# Reshaping an antibody Fv against a CopZ zinc binding domain-containing protein

The target is a CopZ zinc binding domain-containing protein from Alicyclobacillaceae.

Target sequence: MSDCCSSTDTNGALASDASCSIEVNDVVTKEDVDPVVCPSCEQSGTSIGLITVKSMLQPNALAELDPKQEFRFCASPSCEIVYFGTKGQHFRLKNLRRAVFQKSQDEQVEVCYCFGWNRIRIKTELEEDGQSTAVSSISAHIKAGRCACEINNPQGSCCLGNVAKVVKEVRESLYG

Starting Fv, numbered sequentially along each chain: VH: QVQLLESGAELARPGASVKLSCKASGYDFSRSVMQWVRQRPGQGLEWIGAISISSGDTRYSQKFKGKATLTADTSSSTASMQLSSLASEDSAVYYCARGAIRIKYWGQGTSVTVSS VL: DIQMTQSPSSLSASLGGKVTITCKANQDIGNMLAWYQHKPGKGPRLLIYYASKLQSGISSRFSGSGSGRDYSFSISNLEPEDAATYYCLQLYNGLFTFGGGTKLEIK

Predicted structure:
């Protein structure tokens, strides 16, 4: 049940095939077909499951989805592309039904979508209490099996890393 | 609705000690900070110190080290300040206030009068 | 402890006017400064935090500015209820210091 938070890094190995020359009967060289980078910012992104893509798309974008490809999530802050696929299909911020934390400066946008944490809530706790319960509260919910990152978070994976980073950044901004 | 209810007025003799209390409600007392401030008659506000409830860590203005001792009881949601070796200059109104750096909620004040 | 010098110590002003109060720290306090209104018989009231941010529920007639060591607080369109003593409070590094206060009279 910690699976949604800890094992998301292991599945981006599209490049494992790209440099291998295979000289077998009926095998044509396919080494340069791997568009594993964002078509706009050229960053590689992270692997994302179709359930996440389907959950995030507005109806008119979902109607155009080609599910017979693999998608990656683009986390680049200034890039408008959120999801890009191996067949060249991509979806932009306007195609999603919710804001993407990595691409927004709006303090109201959730850093933890499952449990409703944003920069304002974290900042209020740090101002009023000198500490934030965001990490410990989310961890307790994960241990209780309540996390649903694959359908709630545009990145499709655990928010704890992002939350911890936000807590650190806000604390440094307030306390130096 | 955050509320801080301070204990009642105190009359004490020089050399005595008093303990002022501040009962909190409307927020998670155990995770927050309590500040203490006083105002002597005809004088400005003075910061005395603070206690971080979860850790028990205290901070004091240099002037009040050895004079004030801050404690907290999470089971009763009560912060306390003990003032020792009272002198006439300790006659003042004493406030508790909740918050680390954005301090909006204040108690009503407790008057302490030190006279022989 | 950080020292705060607040000026003036008292001042009189007319209804509808504007006043400005200053606080100077003896070191850089990184905008960790608040302004309070205090009336007899009541606890202090937070007006401004982080030197310039207006506390929710406080009239926009109150404003603050400044940085580093030098900070200012202003009240515009003075009303009778503004008669009070005003304090800056520095909150740098967990050891707080009030300014000496400014008593405002409305004449």
């Amino acid at each position: 049940m910690s699976d949604c938070c800890s094992s998301t890094d292991t599945n981006g190995a599209l490049a494992s095939d790209a440099s291998c020359s295979i000289e077998v009967n009926d095998v044509v060289t396919k080494e340069d077909v791997d568009p594993v980078v964002c078509p706009s910012c050229e960053q590689s992104g992270t692997s994302i499951g179709l359930i996440t893509v389907k959950s995030m798309l507005q109806p008119n974008a979902l109607a155009e989805l080609d599910p017979k490809q693999e998608f990656r999530f683009c986390a680049s802050p200034s890039c408008e592309i959120v999801y890009f696929g191996t067949k060249g299909q991509h979806f932009r911020l306007k195609n999603l039904r919710r804001a993407v934390f990595q691409k927004s400066q709006d303090e109201q946008v959730e850093v933890c979508y499952c449990f409703g944490w944003n920069r304002i809530r974290i900042k209020t706790e740090l101002e009023e209490d000198g500490q934030s319960t965001a990490v410990s509260s989310i961890s307790a919910h994960i241990k209780a099996g309540r996390c649903a990152c694959e359908i709630n978070n545009p990145q499709g994976s655990c928010c704890l890393g992002n939350v911890a980073k936000v807590v650190k950044e806000v604390r440094e901004s307030l306390y130096g | 609705q955050v509320q801080l209810l301070e204990s009642g007025a105190e009359l004490a003799r020089p050399g005595a000690s008093v303990k002022l209390s501040c009962k909190a409600s409307g927020y998670d007392f155990s995770r927050s900070v309590m500040q203490w401030v006083r105002q002597r008659p005809g004088q400005g506000l003075e910061w005395i110190g603070a206690i971080s409830i979860s850790s028990g860590d205290t901070r004091y203005s240099q002037k009040f080290k050895g004079k004030a001792t801050l404690t907290a009881d999470t089971s009763s949601s009560t912060a306390s300040m003990q003032l020792s070796s009272l002198a006439s200059e300790d006659s003042a109104v004493y406030y508790c206030a909740r918050g680390a750096i954005r301090i909006k909620y204040w108690g009503q004040g407790t008057s302490v009068t030190v006279s022989s | 402890d950080i020292q705060m010098t607040q000026s003036p110590s008292s001042l009189s002003a007319s209804l509808g006017g504007k006043v400005t109060i200053t606080c100077k720290a003896n070191q850089d306090i990184g905008n960790m400064l608040a302004w309070y209104q205090h009336k007899p018989g009541k606890g202090p009231r937070l007006l401004i935090y982080y030197a310039s941010k207006l506390q929710s529920g406080i009239s926009s007639r109150f404003s603050g500015s400044g940085s580093g060591r030098d900070y200012s607080f202003s009240i515009s369109n003075l009303e009778p209820e503004d008669a009070a003593t005003y304090y800056c409070l520095q909150l740098y590094n967990g050891l707080f210091t009030f300014g000496g206060g400014t008593k405002l009279e409305i004449k």

Every structure and change in binding described here is a computer prediction, not an experimental observation.

## Round 1

VH Arg31 forms salt bridges with target Glu125 and Asp129, VH Gly99 grazes target Glu127 and Glu128, and VL Tyr50 hydrogen-bonds to that same Glu127. What happens with VH R31H, VH G99E and VL Y50F?

The predicted effect is strongly negative, so the starting Fv remains the working design. No reliable complex emerges. Removing a positive charge and a hydroxyl while adding an acid plausibly suits this acidic surface poorly.

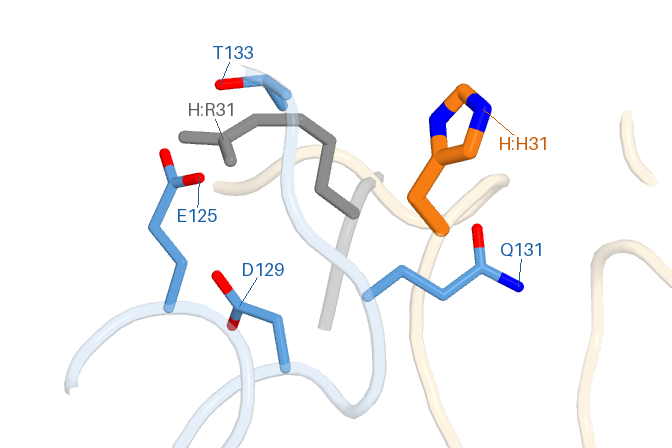
VH R31H beside target Glu125, Asp129, Gln131 and Thr133, with the old side chain gray, the new orange and the target's residues blue. In every panel, a dashed line is a polar contact in that particular model; a bond that most other predictions lack is treated as absent in the text.

## Round 2

VH Ile101 rests against target Glu127, Leu174 and Tyr175, VH Arg102 pairs with that glutamate, and VL Gly94 has no steady contact. How do VH I101L, VH R102I and VL G94L fare?

They are predicted to be advantageous and enter the working design. VH Leu101 keeps the contacts with target Leu174 and Tyr175, and VL Leu94 now reaches that tyrosine too. Both VH positions retain their backbone hydrogen bonds to target Glu127, though the salt bridge disappears. Added hydrophobic burial may outweigh that loss, but no single mutation can take the credit.

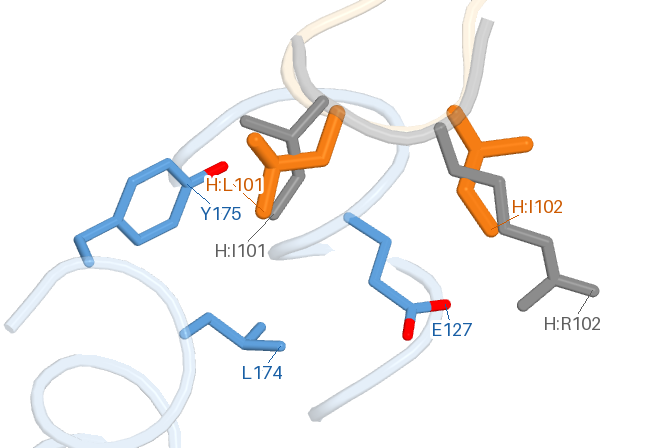
VH I101L and R102I with target Glu127, Leu174 and Tyr175.

## Round 3

VH Ser32 hydrogen-bonds to target Asp129 and the Glu128 backbone, while VH Leu101 and VL Leu94 share target Tyr175. What follows from VH S32D, VH L101Y and VL L94F?

This set is predicted to be severely damaging and is dropped. The Fv cannot be placed with confidence, perhaps because aspartate repels the nearby acids or the two rings crowd the hydrophobic patch.

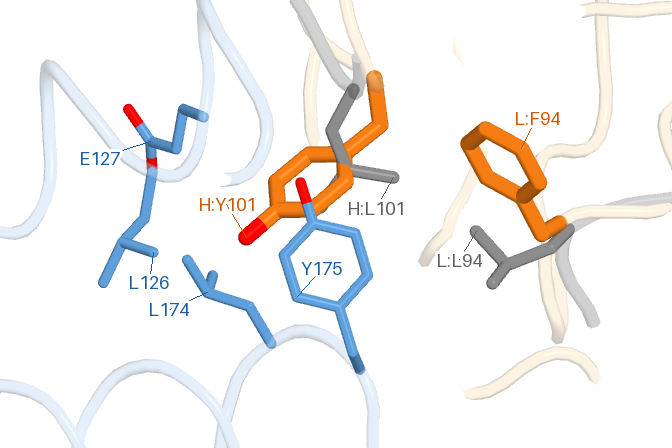
VH L101Y and VL L94F, overlaid on the earlier pose, with target Leu126, Glu127, Leu174 and Tyr175.

## Round 4

What about VH A100K, VH I102N and VL Y50D? The alanine bonds backbone to backbone with target Glu127 and Glu128, and the isoleucine and tyrosine both lie against target Glu127.

A large negative effect is predicted, and the working design stands. Without a dependable structure, we can only suspect that lysine lacks room or that aspartate repels target Glu127.

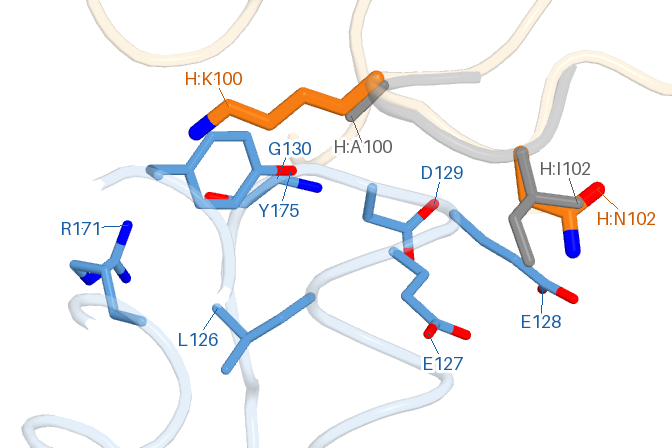
VH A100K and I102N, superimposed on the earlier pose, near target residues including Glu127, Glu128 and Asp129.

## Round 5

VL Tyr92 makes no lasting contact with the target. Does VL Y92R alone change anything?

It is predicted to be tolerated, with essentially no difference, and is not adopted. The arginine finds no steady partner either, suggesting that positive charge does little unless it reaches an acid.

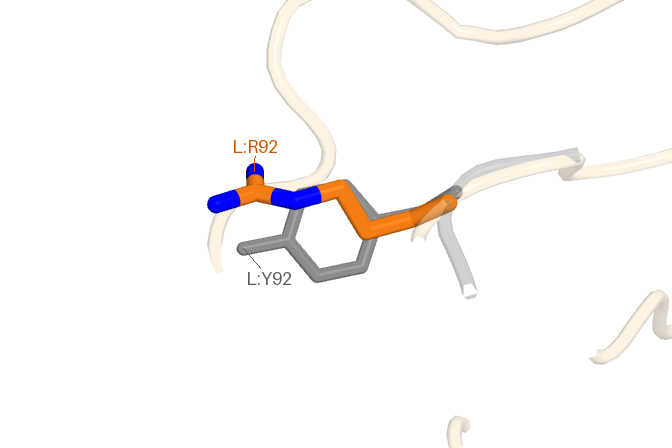
VL Y92R, with no target residue near enough to draw.

## Round 6

VH Arg31 still pairs with target Glu125 and Asp129, VH Ser54 brushes target Gln131, and VL Tyr50 holds target Glu127. Where do VH R31K, VH S54R and VL Y50S lead?

The predicted effect is negative, and none is kept. VH Arg54 hydrogen-bonds to target Gln131, but VH Lys31 bridges only to target Asp129, and VL Ser50 scarcely reaches target Glu127. VH Arg98 also loses its salt bridge to target Glu128. These losses probably exceed the gains.

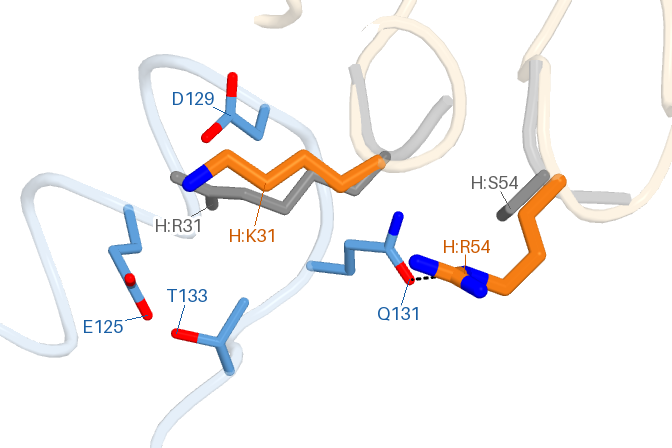
VH R31K and S54R with target Glu125, Asp129, Gln131 and Thr133.

## Round 7

VL Ile29 has no stable contact with the target. What should we expect from VL I29L?

The mutation is predicted to be advantageous and joins the working design. Leucine makes no steady contact either, yet VH Arg98 now leans on target Glu128 and VH Ala100 on target Asp129. An indirect adjustment of the fit is possible, though the contacts do not show how.

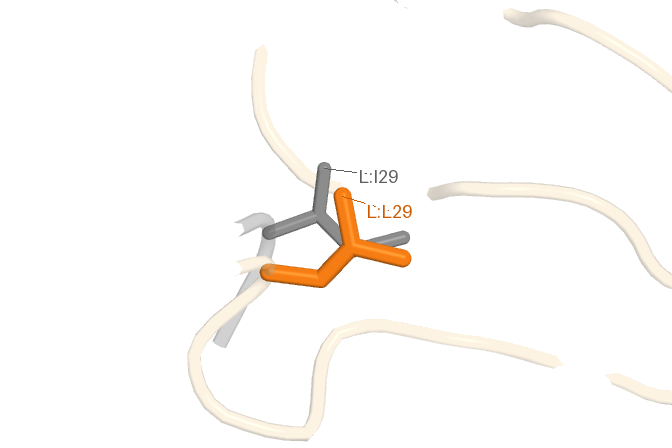
VL I29L, with no target residue within drawing range.

## Round 8

VH Lys104 only skims target Glu128, while VH Ile53 and VL Tyr92 lack steady partners. How does the Fv respond to VH I53V, VH K104R and VL Y92R?

The predicted effect is positive, and all three carry forward. VH Arg104 forms salt bridges with target Glu127 and Glu128. VH Val53 stays unengaged, VL Arg92 just brushes target Gly176, and VH Ser32 loses its hydrogen bonds to the target. A broad guanidinium group spanning two acids is the likeliest explanation, although K104R is never tested alone.

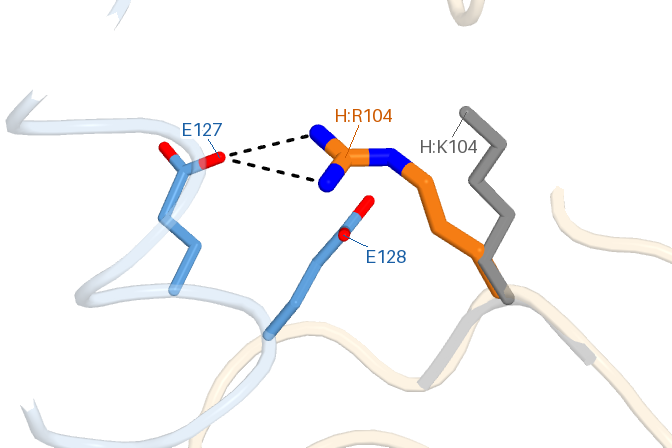
VH K104R with target Glu127 and Glu128.

## Round 9

Do VH S52D, VH S55N and VL N93S matter, when none of the original residues consistently touches the target?

They are predicted to be tolerated, with no real gain, so the working design is unchanged. The replacements also lack steady contacts, which may explain why even an added acid passes here.

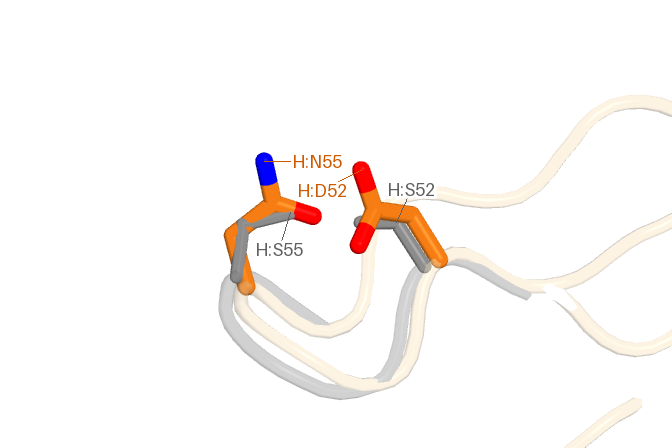
VH S52D and S55N, with no target residue close enough to show.

## Round 10

VL Leu29, Gln55 and Asn93 likewise have no regular target partner. What comes of VL L29I, Q55E and N93S?

The predicted effect is about neutral, and the set is left behind. No replacement engages the target, although VH Arg104 loses its bridge to target Glu127. Since this undoes round 7 without evident cost, the benefit of VL Leu29 may depend on context.

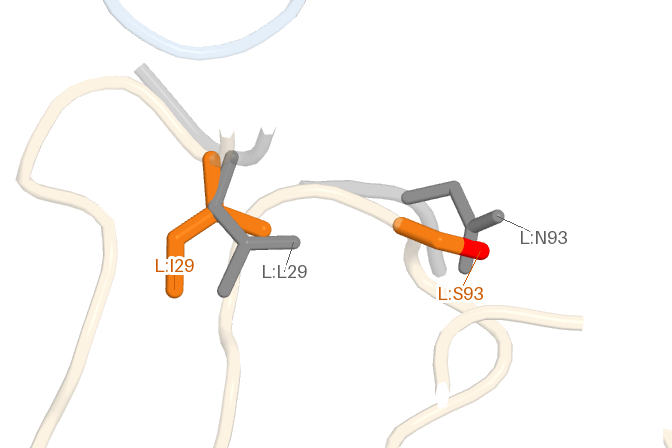
VL L29I and N93S, with the target too distant to draw.

## Round 11

VH Ile102 contacts target Glu127, VL Tyr50 lies against target Lys123 and Glu127, and VL Leu94 meets target Tyr175. How do VH I102H, VL Y50E and VL L94R compare?

They are predicted to be highly damaging and are discarded. The histidine and arginine preserve the old contacts. VL Glu50 gains a salt bridge to target Lys123 but sits close to target Glu127, which loses its pairing with VH Arg104. Repulsion between acids may cost more than the new bridge returns.

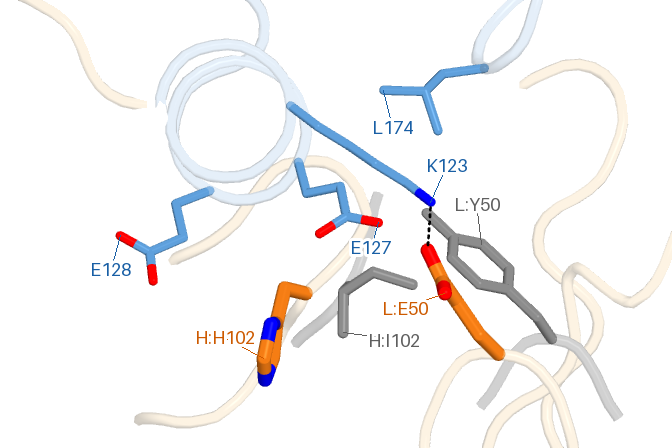
VL Y50E and VH I102H with target Lys123, Glu127, Glu128 and Leu174.

## Round 12

VH Arg104 bridges target Glu127 and Glu128, with VH Ile102 against the first and VH Tyr105 grazing the second. What if VH I102R, R104N and Y105H relocate the positive charge?

The predicted effect is sharply negative, so the working design stays. VH Arg102 regains its bridge to target Glu127, but VH Asn104 offers only a hydrogen bond to target Glu128, and VH His105 has no steady contact. Arginine seems more useful at VH 104, though the three effects cannot be separated.

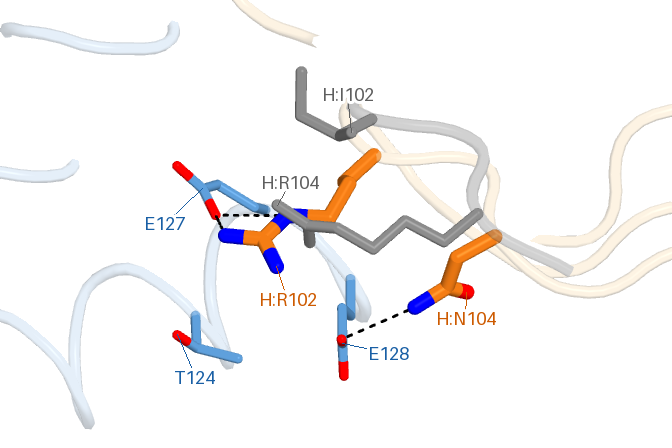
VH I102R and R104N with target Thr124, Glu127 and Glu128.

## Round 13

VH Leu101 nestles against target Leu174 and Tyr175. How is an aromatic ring received, with VH L101F alone?

Phenylalanine is predicted to be very damaging, and leucine is retained. The ring keeps both contacts and adds packing against target Glu127, with the backbone hydrogen bond intact. The contacts therefore do not explain the loss; a larger, flatter side chain may strain the fit.

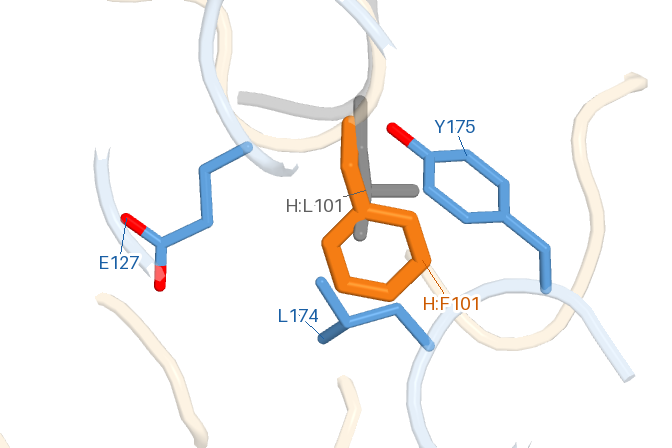
VH L101F with target Glu127, Leu174 and Tyr175.

## Round 14

VH Ser32 now hardly reaches target Asp129, VH Ala100 sits against it, and VL Tyr50 still hydrogen-bonds to target Glu127. What do VH S32W, VH A100Y and VL Y50N do?

Their predicted effect is heavily negative, and they are set aside. No trustworthy arrangement is found. Two bulky rings may prevent the backbones from meeting, while asparagine offers less packing surface than tyrosine.

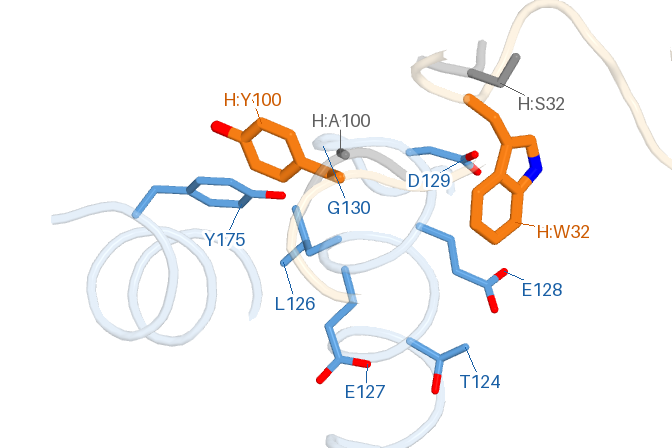
VH A100Y and S32W, placed on the earlier pose, near target residues including Glu127, Glu128 and Asp129.

## Round 15

VH Gly99 makes only glancing contact with target Glu127 and Glu128. What does giving it a side chain, through VH G99Y, bring?

The mutation is predicted to be severely damaging, and glycine stays. As in round 1, which put glutamate here, no convincing complex results. The loop may need glycine's small size or backbone freedom.

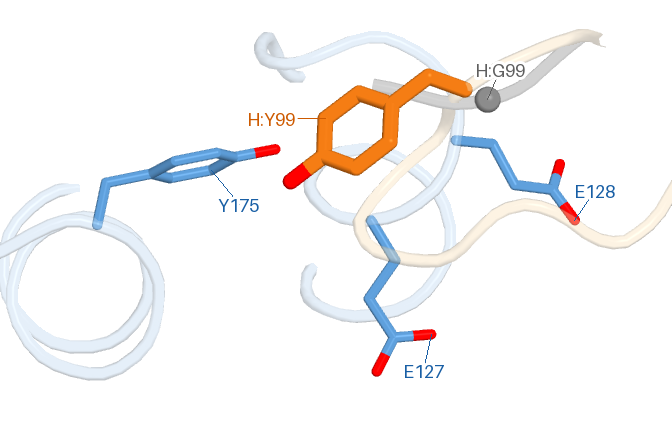
VH G99Y, overlaid on the earlier pose, with target Glu127, Glu128 and Tyr175.

## What this target wants from a binder

The best design comes from round 8 and is predicted to bind far better than the start. It carries VH I53V, I101L, R102I and K104R, with VL I29L, Y92R and G94L.

Final Fv: VH: QVQLLESGAELARPGASVKLSCKASGYDFSRSVMQWVRQRPGQGLEWIGAISVSSGDTRYSQKFKGKATLTADTSSSTASMQLSSLASEDSAVYYCARGALIIRYWGQGTSVTVSS VL: DIQMTQSPSSLSASLGGKVTITCKANQDLGNMLAWYQHKPGKGPRLLIYYASKLQSGISSRFSGSGSGRDYSFSISNLEPEDAATYYCLQLRNLLFTFGGGTKLEIK

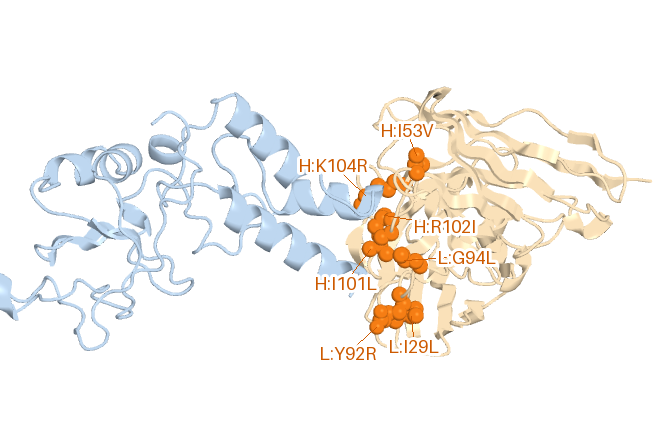
The final complex, with the target pale blue, the binder pale orange and side chains that differ from the start as orange spheres.

The predictions favor a binder centered on the target's acidic Glu127, Glu128 and Asp129. VH residues 100 to 102 hydrogen-bond to the backbone there, while VH Arg98 and Arg104 supply opposing charge and VL Tyr50 offers a ring and a hydroxyl to target Glu127. Leucines at VH 101 and VL 94 cover the hydrophobic patch of target Leu174 and Tyr175, and VH Arg31 and Ser54 hydrogen-bond to target Gln131.

The clearest things to avoid, each predicted to be damaging alone, are tyrosine in place of VH Gly99 and phenylalanine at VH 101. Less certainly, because the evidence comes from combined mutations, the predictions favor keeping VH 32 and 100 small, retaining VH Arg31 and VL Tyr50, and placing no new acid beside the target's own.